# Fitting a minibinder to a bacterial cyclo-ligase

The surface our binder covers is made of a helix, an exposed strand edge and neighbouring loops. It belongs to 5-formyltetrahydrofolate cyclo-ligase from a Candidatus Saccharibacteria bacterium, and the binder is a 77-residue minibinder. Every structure and every effect on binding here comes from computation rather than experiment.

The target: MTKAGGKKDALRRELLARRSSLRPREVKAASAQLAARVQSAADWSVVRSVHIYDSLPHLGEVETRPIIDWLAAKQPHVTVTIGQAASNAVFPEEEFDVIFVPVVGFDREGFRLGMGGGWYDRWLAAQPQAQKIGLAYAWAELPHLPHEAHDIPLDCVVTEKEVIVLRATGE

The starting design: MTLPEVISELLDEARDRRLERRPAAPARRDDGDDPRRRRLLSRRTREADGRPFLLDVYFSLASGDEGIFLVIRPVPR

Predicted structure:
């Protein structure tokens, strides 16, 4: 294990422990605030296809169902593909305009900690045109994450407190 | 049923099918070069705010029992 890999593993364990200690009401409240902020995270009028994971709120994960509900109700022109959580080795091969990415931790350069399997990084490398929007708690921000040259940074991170634009798309 | 209730029901169904482990699929069927390599399990049509949409549940054969998706589509014009 490299020093960078060991540091990432320790940070991941710490952030996951904090996430699992959240009470259900805290998860629900933060998830609702975050879902509202998603509405301004992209120009939805030009988005045609979205991928989003079905999150696991019993593990403290930000709830994605409010975002799915909003897309279905208020963005009916959008095809929404919903996959299982980050341990899923099967990703759709079609191209997406927006991909929501599960985030355990992130930094302001757009790099993230996921669950450690590397599945999203491999898939996102095959999705160069997609806007990559990370969903995270505000407290999961880190000052710096080590990263490799092949790691795929996020374009945007949405938290319950703000929309953090890291790579502007069509601004 | 409201649209969020329908979506939640289908997401729970998709999760339950994954947890129950679908019986072993027949020998791999090559449906051409379809990159999704999916089998439609269920389709429902629903209306929200006067707009119809399709709710498709797919099973992917590419990675065994972990490839269940729900797709919400606009109804084609």
């Amino acid at each position: 294990m490299t020093k960078a890999g060991g540091k990432k593993d320790a940070l991941r364990r710490e952030l996951l422990a904090r996430r699992s200690s959240l009470r259900p009401r805290e998860v629900k409240a933060a998830s609702a605030q975050l879902a509202a902020r998603v509405q301004s995270a992209a120009d939805w009028s030009v988005v045609r296809s979205v991928h989003i994971y079905d999150s696991l709120p019993h593990l403290g994960e930000v709830e994605t169902r409010p975002i799915i509900d909003w897309l279905a109700a208020k963005q009916p022109h959008v095809t929404v593909t919903i996959g299982q959580a980050a341990s899923n080795a099967v990703f759709p091969e079609e191209e997406f305009d927006v991909i929501f990415v599960p985030v355990v931790g992130f930094d302001r350069e757009g790099f993230r900690l996921g669950m450690g399997g590397g599945w999203y990084d491999r898939w996102l490398a095959a999705q160069p045109q997609a806007q990559k929007i990370g969903l995270a708690y505000a407290w999961a921000e880190l000052p710096h994450l080590p990263h490799e040259a092949h790691d795929i940074p996020l374009d945007c991170v949405v938290t319950e407190k703000e929309v953090i634009v890291l790579r502007a798309t069509g601004e | 049923m409201t649209l969020p209730e329908v979506i939640s029901e289908l997401l729970d169904e998709a999760r339950d099918r994954r947890l129950e482990r679908r019986p072993a699929a027949p020998a791999r069927r090559d449906d051409g070069d379809d990159p999704r390599r999916r089998r439609l399990l269920s389709r429902r049509t629903r209306e929200a705010d006067g707009r119809p949409f399709l709710l498709d549940v797919y099973f992917s054969l590419a990675s065994g029992d972990e490839g269940i998706f729900l797709v919400i589509r606009p109804v084609p014009r």

At the outset, the binder's third strand pairs with the target's strand edge, with Leu70 and Ile72 making backbone hydrogen bonds to target Ile82 and Val80. The binder's first helix lies against the target's helix. We compare each candidate with the running best, initially this design.

## 1. D65R

We begin with D65R, in the binder's third strand, and predicted affinity is higher. The aspartate has no steady partner, whereas arginine packs against target Trp119, and binder Phe69 gains contact with target Thr81. Arginine's length and flat, charged tip plausibly suit an aromatic neighbour. This becomes the running best.

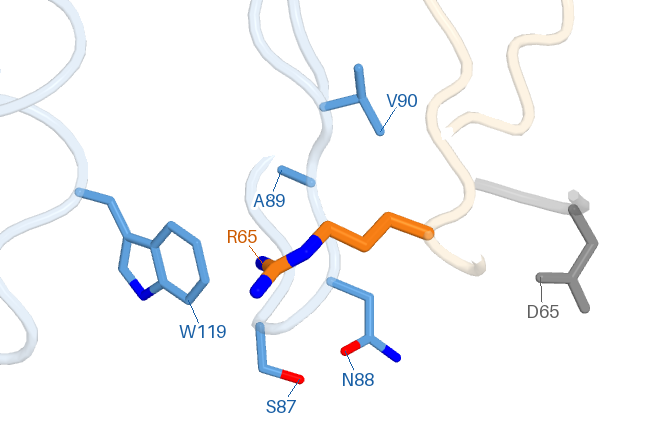
D65R near target Val90 and Trp119, with the old binder laid onto the new pose, the old side chain gray, the new one orange and target residues blue. Throughout, dashed lines are the polar contacts of just the one model drawn; only those that persist from model to model count as bonds in the text.

## 2. R15I

With R15I, in the first helix, predicted affinity is lower. Arg15 forms a salt bridge with target Asp54, and isoleucine only grazes that area. The bridge seems worth more than any relief from repulsion by nearby target Arg65, so we keep the arginine.

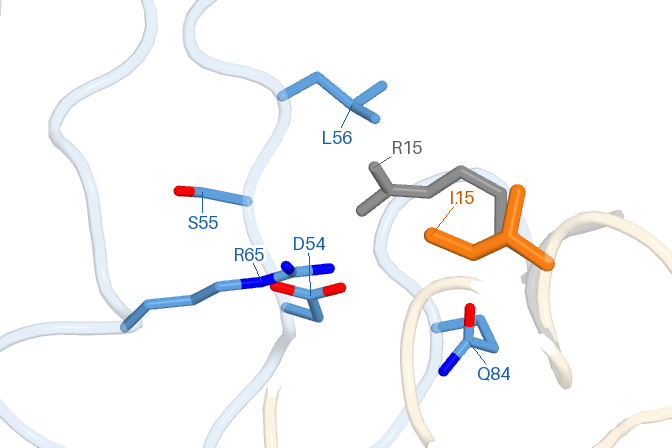
R15I beside target Asp54, Arg65 and Gln84.

## 3. E66S

E66S leaves predicted affinity about the same. This third-strand glutamate only brushes target Asn88 and Val90, and serine is just as peripheral, so there is probably little to lose. The running best stands.

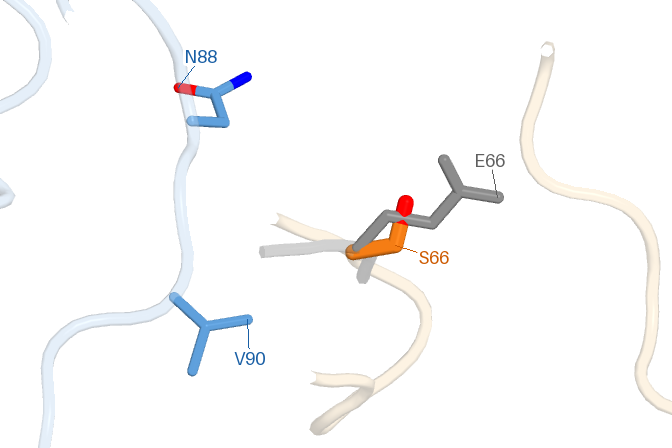
E66S near target Asn88 and Val90.

## 4. L3V, P4I and I72E

Combining L3V, P4I and I72E gives much lower predicted affinity. In the running best, Leu3 and Pro4 rest on target Ala72 and Asp69, and Ile72 packs against target Ile82. The candidate has no reliable modelled placement, and we discard it. A charge in the hydrophobic strand contact is a reasonable suspect, but the helix edits could also contribute.

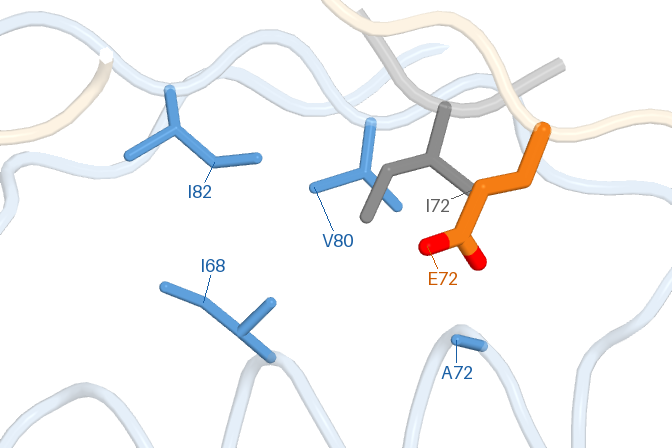
I72E near target Ile68, Val80 and Ile82, with the variant laid onto the earlier design's pose.

## 5. S8E, L11A and L70T

Predicted affinity falls with S8E, L11A and L70T together. Position 8 loses its hydrogen bond to target Arg65, and position 11 its packing on target Asp54, Arg65 and Ile82, while Thr70 preserves the strand pairing.

The binder shifts, picking up contacts along the target's helix but breaking the salt bridges from its Asp12 and Arg15. Its helix appears less well anchored, though no single edit can be blamed. We keep none of them.

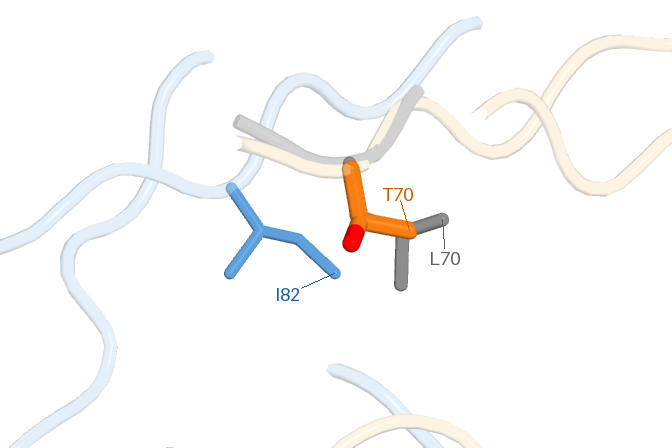
L70T beside target Ile82.

## 6. R37N

R37N, in the first strand, makes little difference to predicted affinity. Arginine has no lasting contact here, and asparagine merely skims target Glu93. Binder Pro74 gains packing on target Thr79 without evident benefit, and the running best stays.

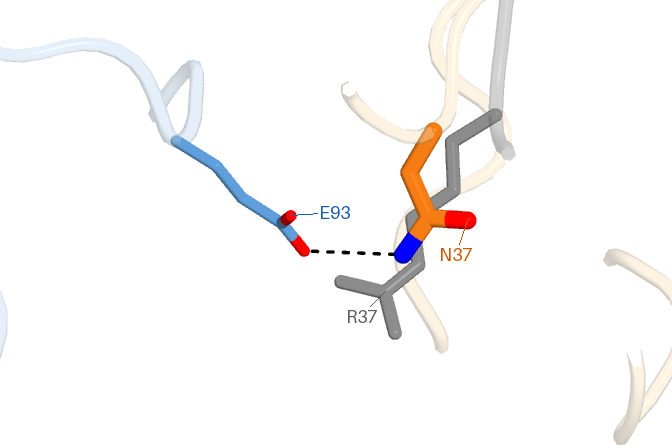
R37N near target Glu93.

## 7. R37L, R38Y and E66K

For R37L, R38Y and E66K, predicted affinity is far lower. Positions 37 and 66 stay at the margins, but Arg38's salt bridge with target Glu94 becomes a tyrosine hydrogen bond. Removing two positive charges near an acidic loop may be costly, although the edits are not tested separately. We drop the set.

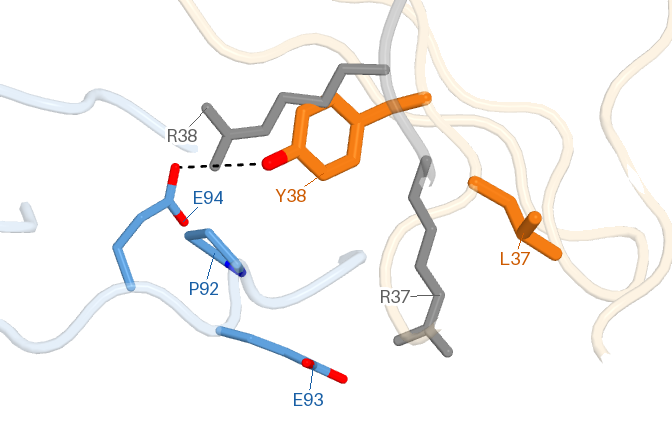
R38Y and R37L beside target Pro92, Glu93 and Glu94.

## 8. L3A, R15E and I68M

The candidate carrying L3A, R15E and I68M has lower predicted affinity and is set aside. Ala3 no longer reaches target Ala72, Glu15 gives up the bridge to target Asp54, and Met68 touches the target as lightly as isoleucine does. The result agrees with R15I, though the lost packing at position 3 may matter too.

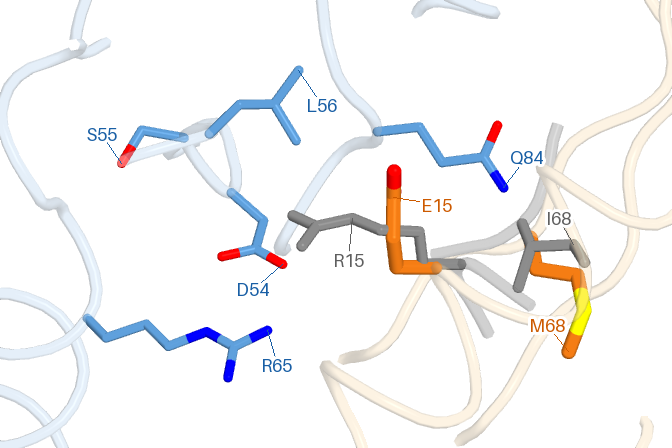
R15E and I68M, with target Asp54, Arg65 and Gln84.

## 9. A14R

Under A14R, predicted affinity is essentially unchanged. Where this helix alanine hardly meets target Gln84, arginine packs against it and hydrogen-bonds to the backbone of target Ile82 and Gly83. Elsewhere, binder Arg65 gains contact with target Val90, while binder Phe69 loses target Thr81. The cost of immobilizing a flexible side chain may offset the new bonds. We retain alanine.

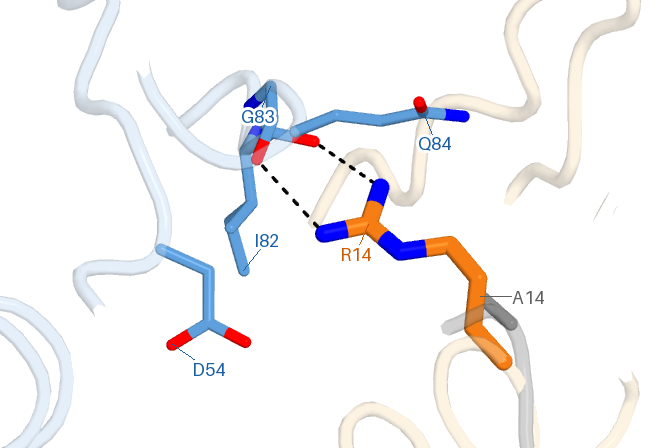
A14R beside target Ile82, Gly83 and Gln84.

## 10. R36V

Predicted affinity also holds level with R36V, in a binder loop. Arginine makes only glancing contact with target Glu93; valine packs on it and adds a hydrogen bond through its own backbone. These contacts bring no evident gain, and Arg36 remains.

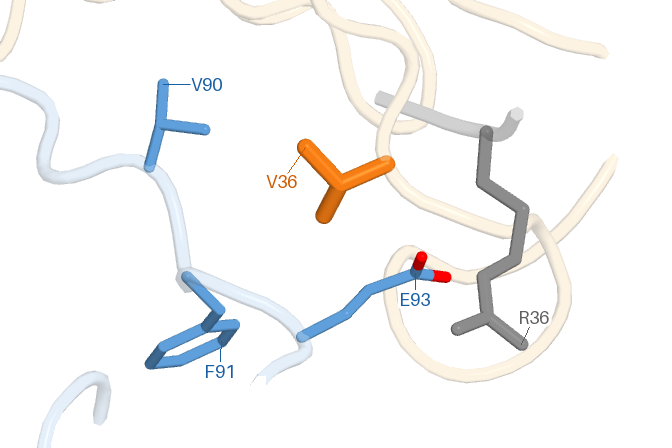
R36V near target Val90, Phe91 and Glu93, with the old binder laid onto the new pose.

## 11. L11I

L11I lowers predicted affinity. Both side chains pack on target Asp54, Arg65 and Ile82, so the contacts do not explain the loss. Isoleucine branches closer to the backbone and may sit less comfortably in this helix. Leucine stays.

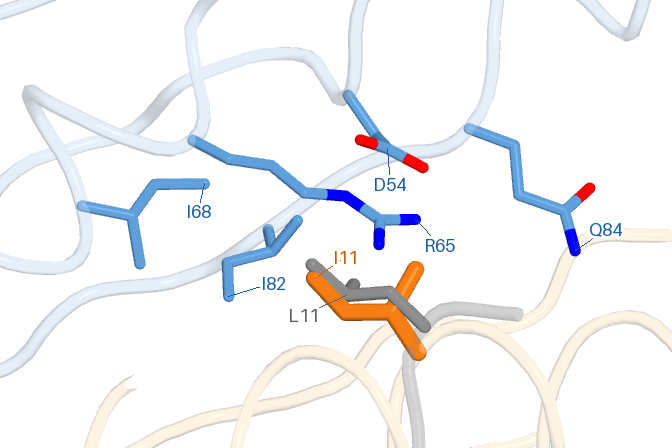
L11I among target Asp54, Arg65 and Ile82.

## 12. P74F

At the end of the third strand, P74F sends predicted affinity sharply lower. Proline rests on target His77, while phenylalanine lies against target Ala72 and Pro76. A large, rigid ring may be hard to accommodate where the target's helix turns into a loop. We leave the running best as it is.

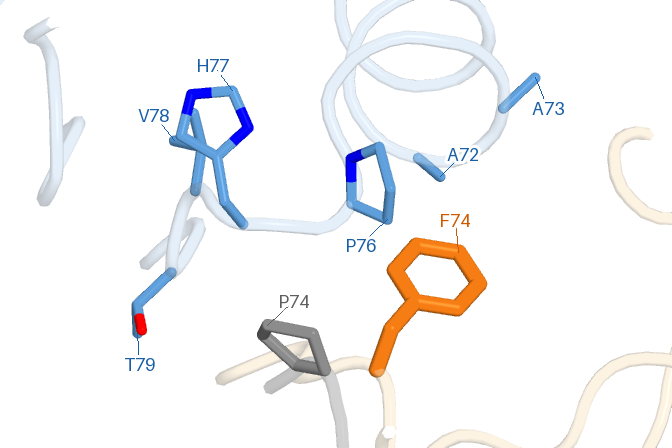
P74F near target Ala72, Pro76 and His77.

## 13. P74Y

P74Y likewise yields far lower predicted affinity and is not kept. In place of proline's contact with target His77, we get no trustworthy pose to inspect. The similar outcomes of the two aromatics suggest that this position dislikes bulky rings.

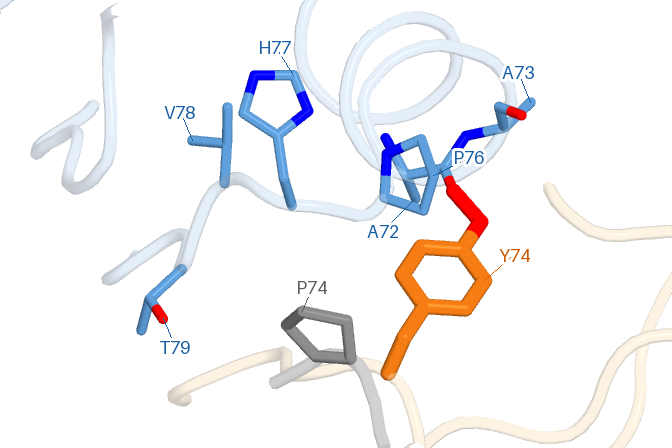
P74Y with target Ala72, Pro76 and His77.

## 14. P74Q

With P74Q, predicted affinity is much higher, and we have a new running best. Packing moves from target His77 to Pro76. Phenylalanine also reaches Pro76, so that contact alone cannot explain the gain. A slender, flexible, polar side chain may fit this corner better than either proline or an aromatic.

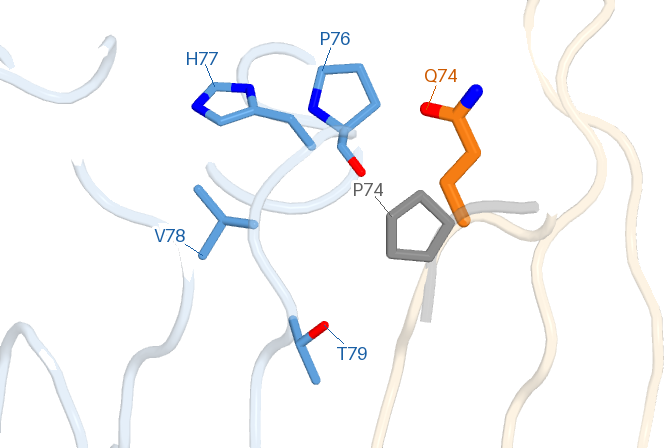
P74Q beside target Pro76 and His77.

## 15. P4S, S60L and G67S

Together, P4S, S60L and G67S raise predicted affinity. Pro4 has only faint contact with target Asp69 by now, whereas Ser4 hydrogen-bonds to target Arg65 through both backbone and side chain. In the second strand, Ser60 has no steady partner, but Leu60 covers target Val90, Phe91 and Pro92, a natural match for a hydrophobic side chain. Ser67 turns glycine's light touch into packing on target Val90 and a hydrogen bond to its backbone.

Binder Ile7 now packs on target Arg65 and Ile82 as Leu11 loses its contacts, and binder Arg36 reaches target Val90. We cannot divide the credit, and all three edits go forward.

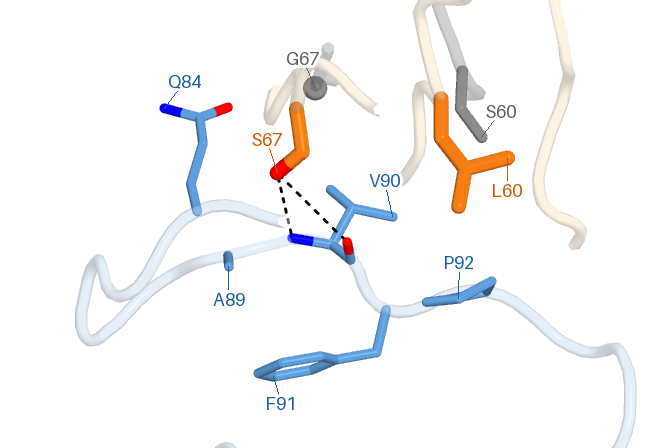
S60L and G67S near target Val90, Phe91 and Pro92.

## 16. F53Q

F53Q, in the second strand, brings predicted affinity down. Phenylalanine packs on target Ala72, while glutamine hydrogen-bonds to that residue's backbone. Binder Arg36, Arg65 and Phe69 also lose contacts with target Val90, Ala89 and Gly83, respectively. The ring may help seat the whole sheet, and we keep it.

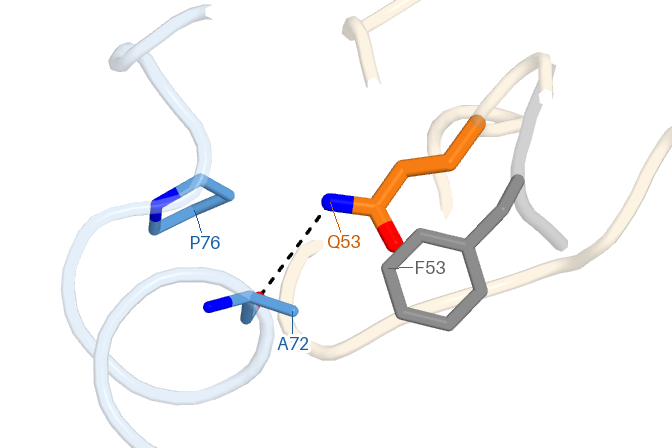
F53Q beside target Ala72 and Pro76.

## What this target wants

The overall best is candidate 15, carrying D65R, P74Q, P4S, S60L and G67S. Its modelled interface is confident, and its predicted affinity is far higher than the starting design's.

Its sequence: MTLSEVISELLDEARDRRLERRPAAPARRDDGDDPRRRRLLSRRTREADGRPFLLDVYFLLASGRESIFLVIRQVPR

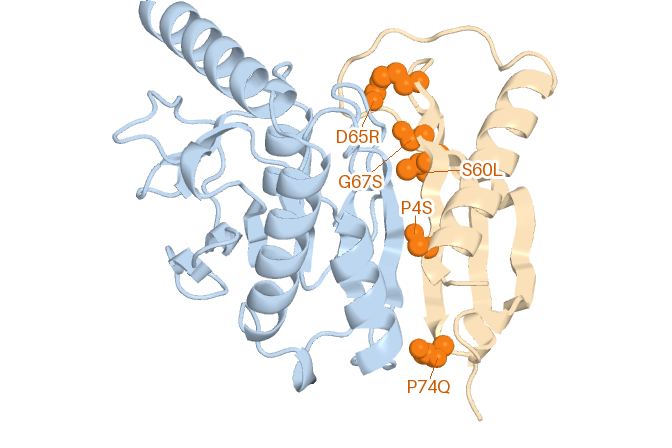
The final complex, with the target pale blue, the binder pale orange and side chains that differ from the start as orange spheres.

The predictions favor a binder that pairs with the target's strand edge, with hydrophobic Leu70 and Ile72 against target Ile82 and Phe69 and Val71 over target Thr81. At one end, they favor the binder's Phe53 on target Ala72 and a flexible, polar Gln74, which in the final model also hydrogen-bonds to the Ala72 backbone. At the other, they favor a long Arg65 reaching target Trp119, with hydrophobic Leu60 and small, polar Ser67 around target Val90.

In the binder's helix, Ser4 and Ser8 offer hydrogen bonds to target Arg65, while Ile7 supplies packing. Leucine is preferred to isoleucine at 11 and arginine at 15, though neither is a main contact in the final model. Binder Arg36 and Arg38 meet target Glu93 and Glu94 with positive charge.

The predictions argue against aromatics at 74 and glutamine at 53 and, less certainly because those edits come in groups, against a charge at 72 or losing the charge at 38. Extra contacts at 14 or 36 do not by themselves raise predicted affinity.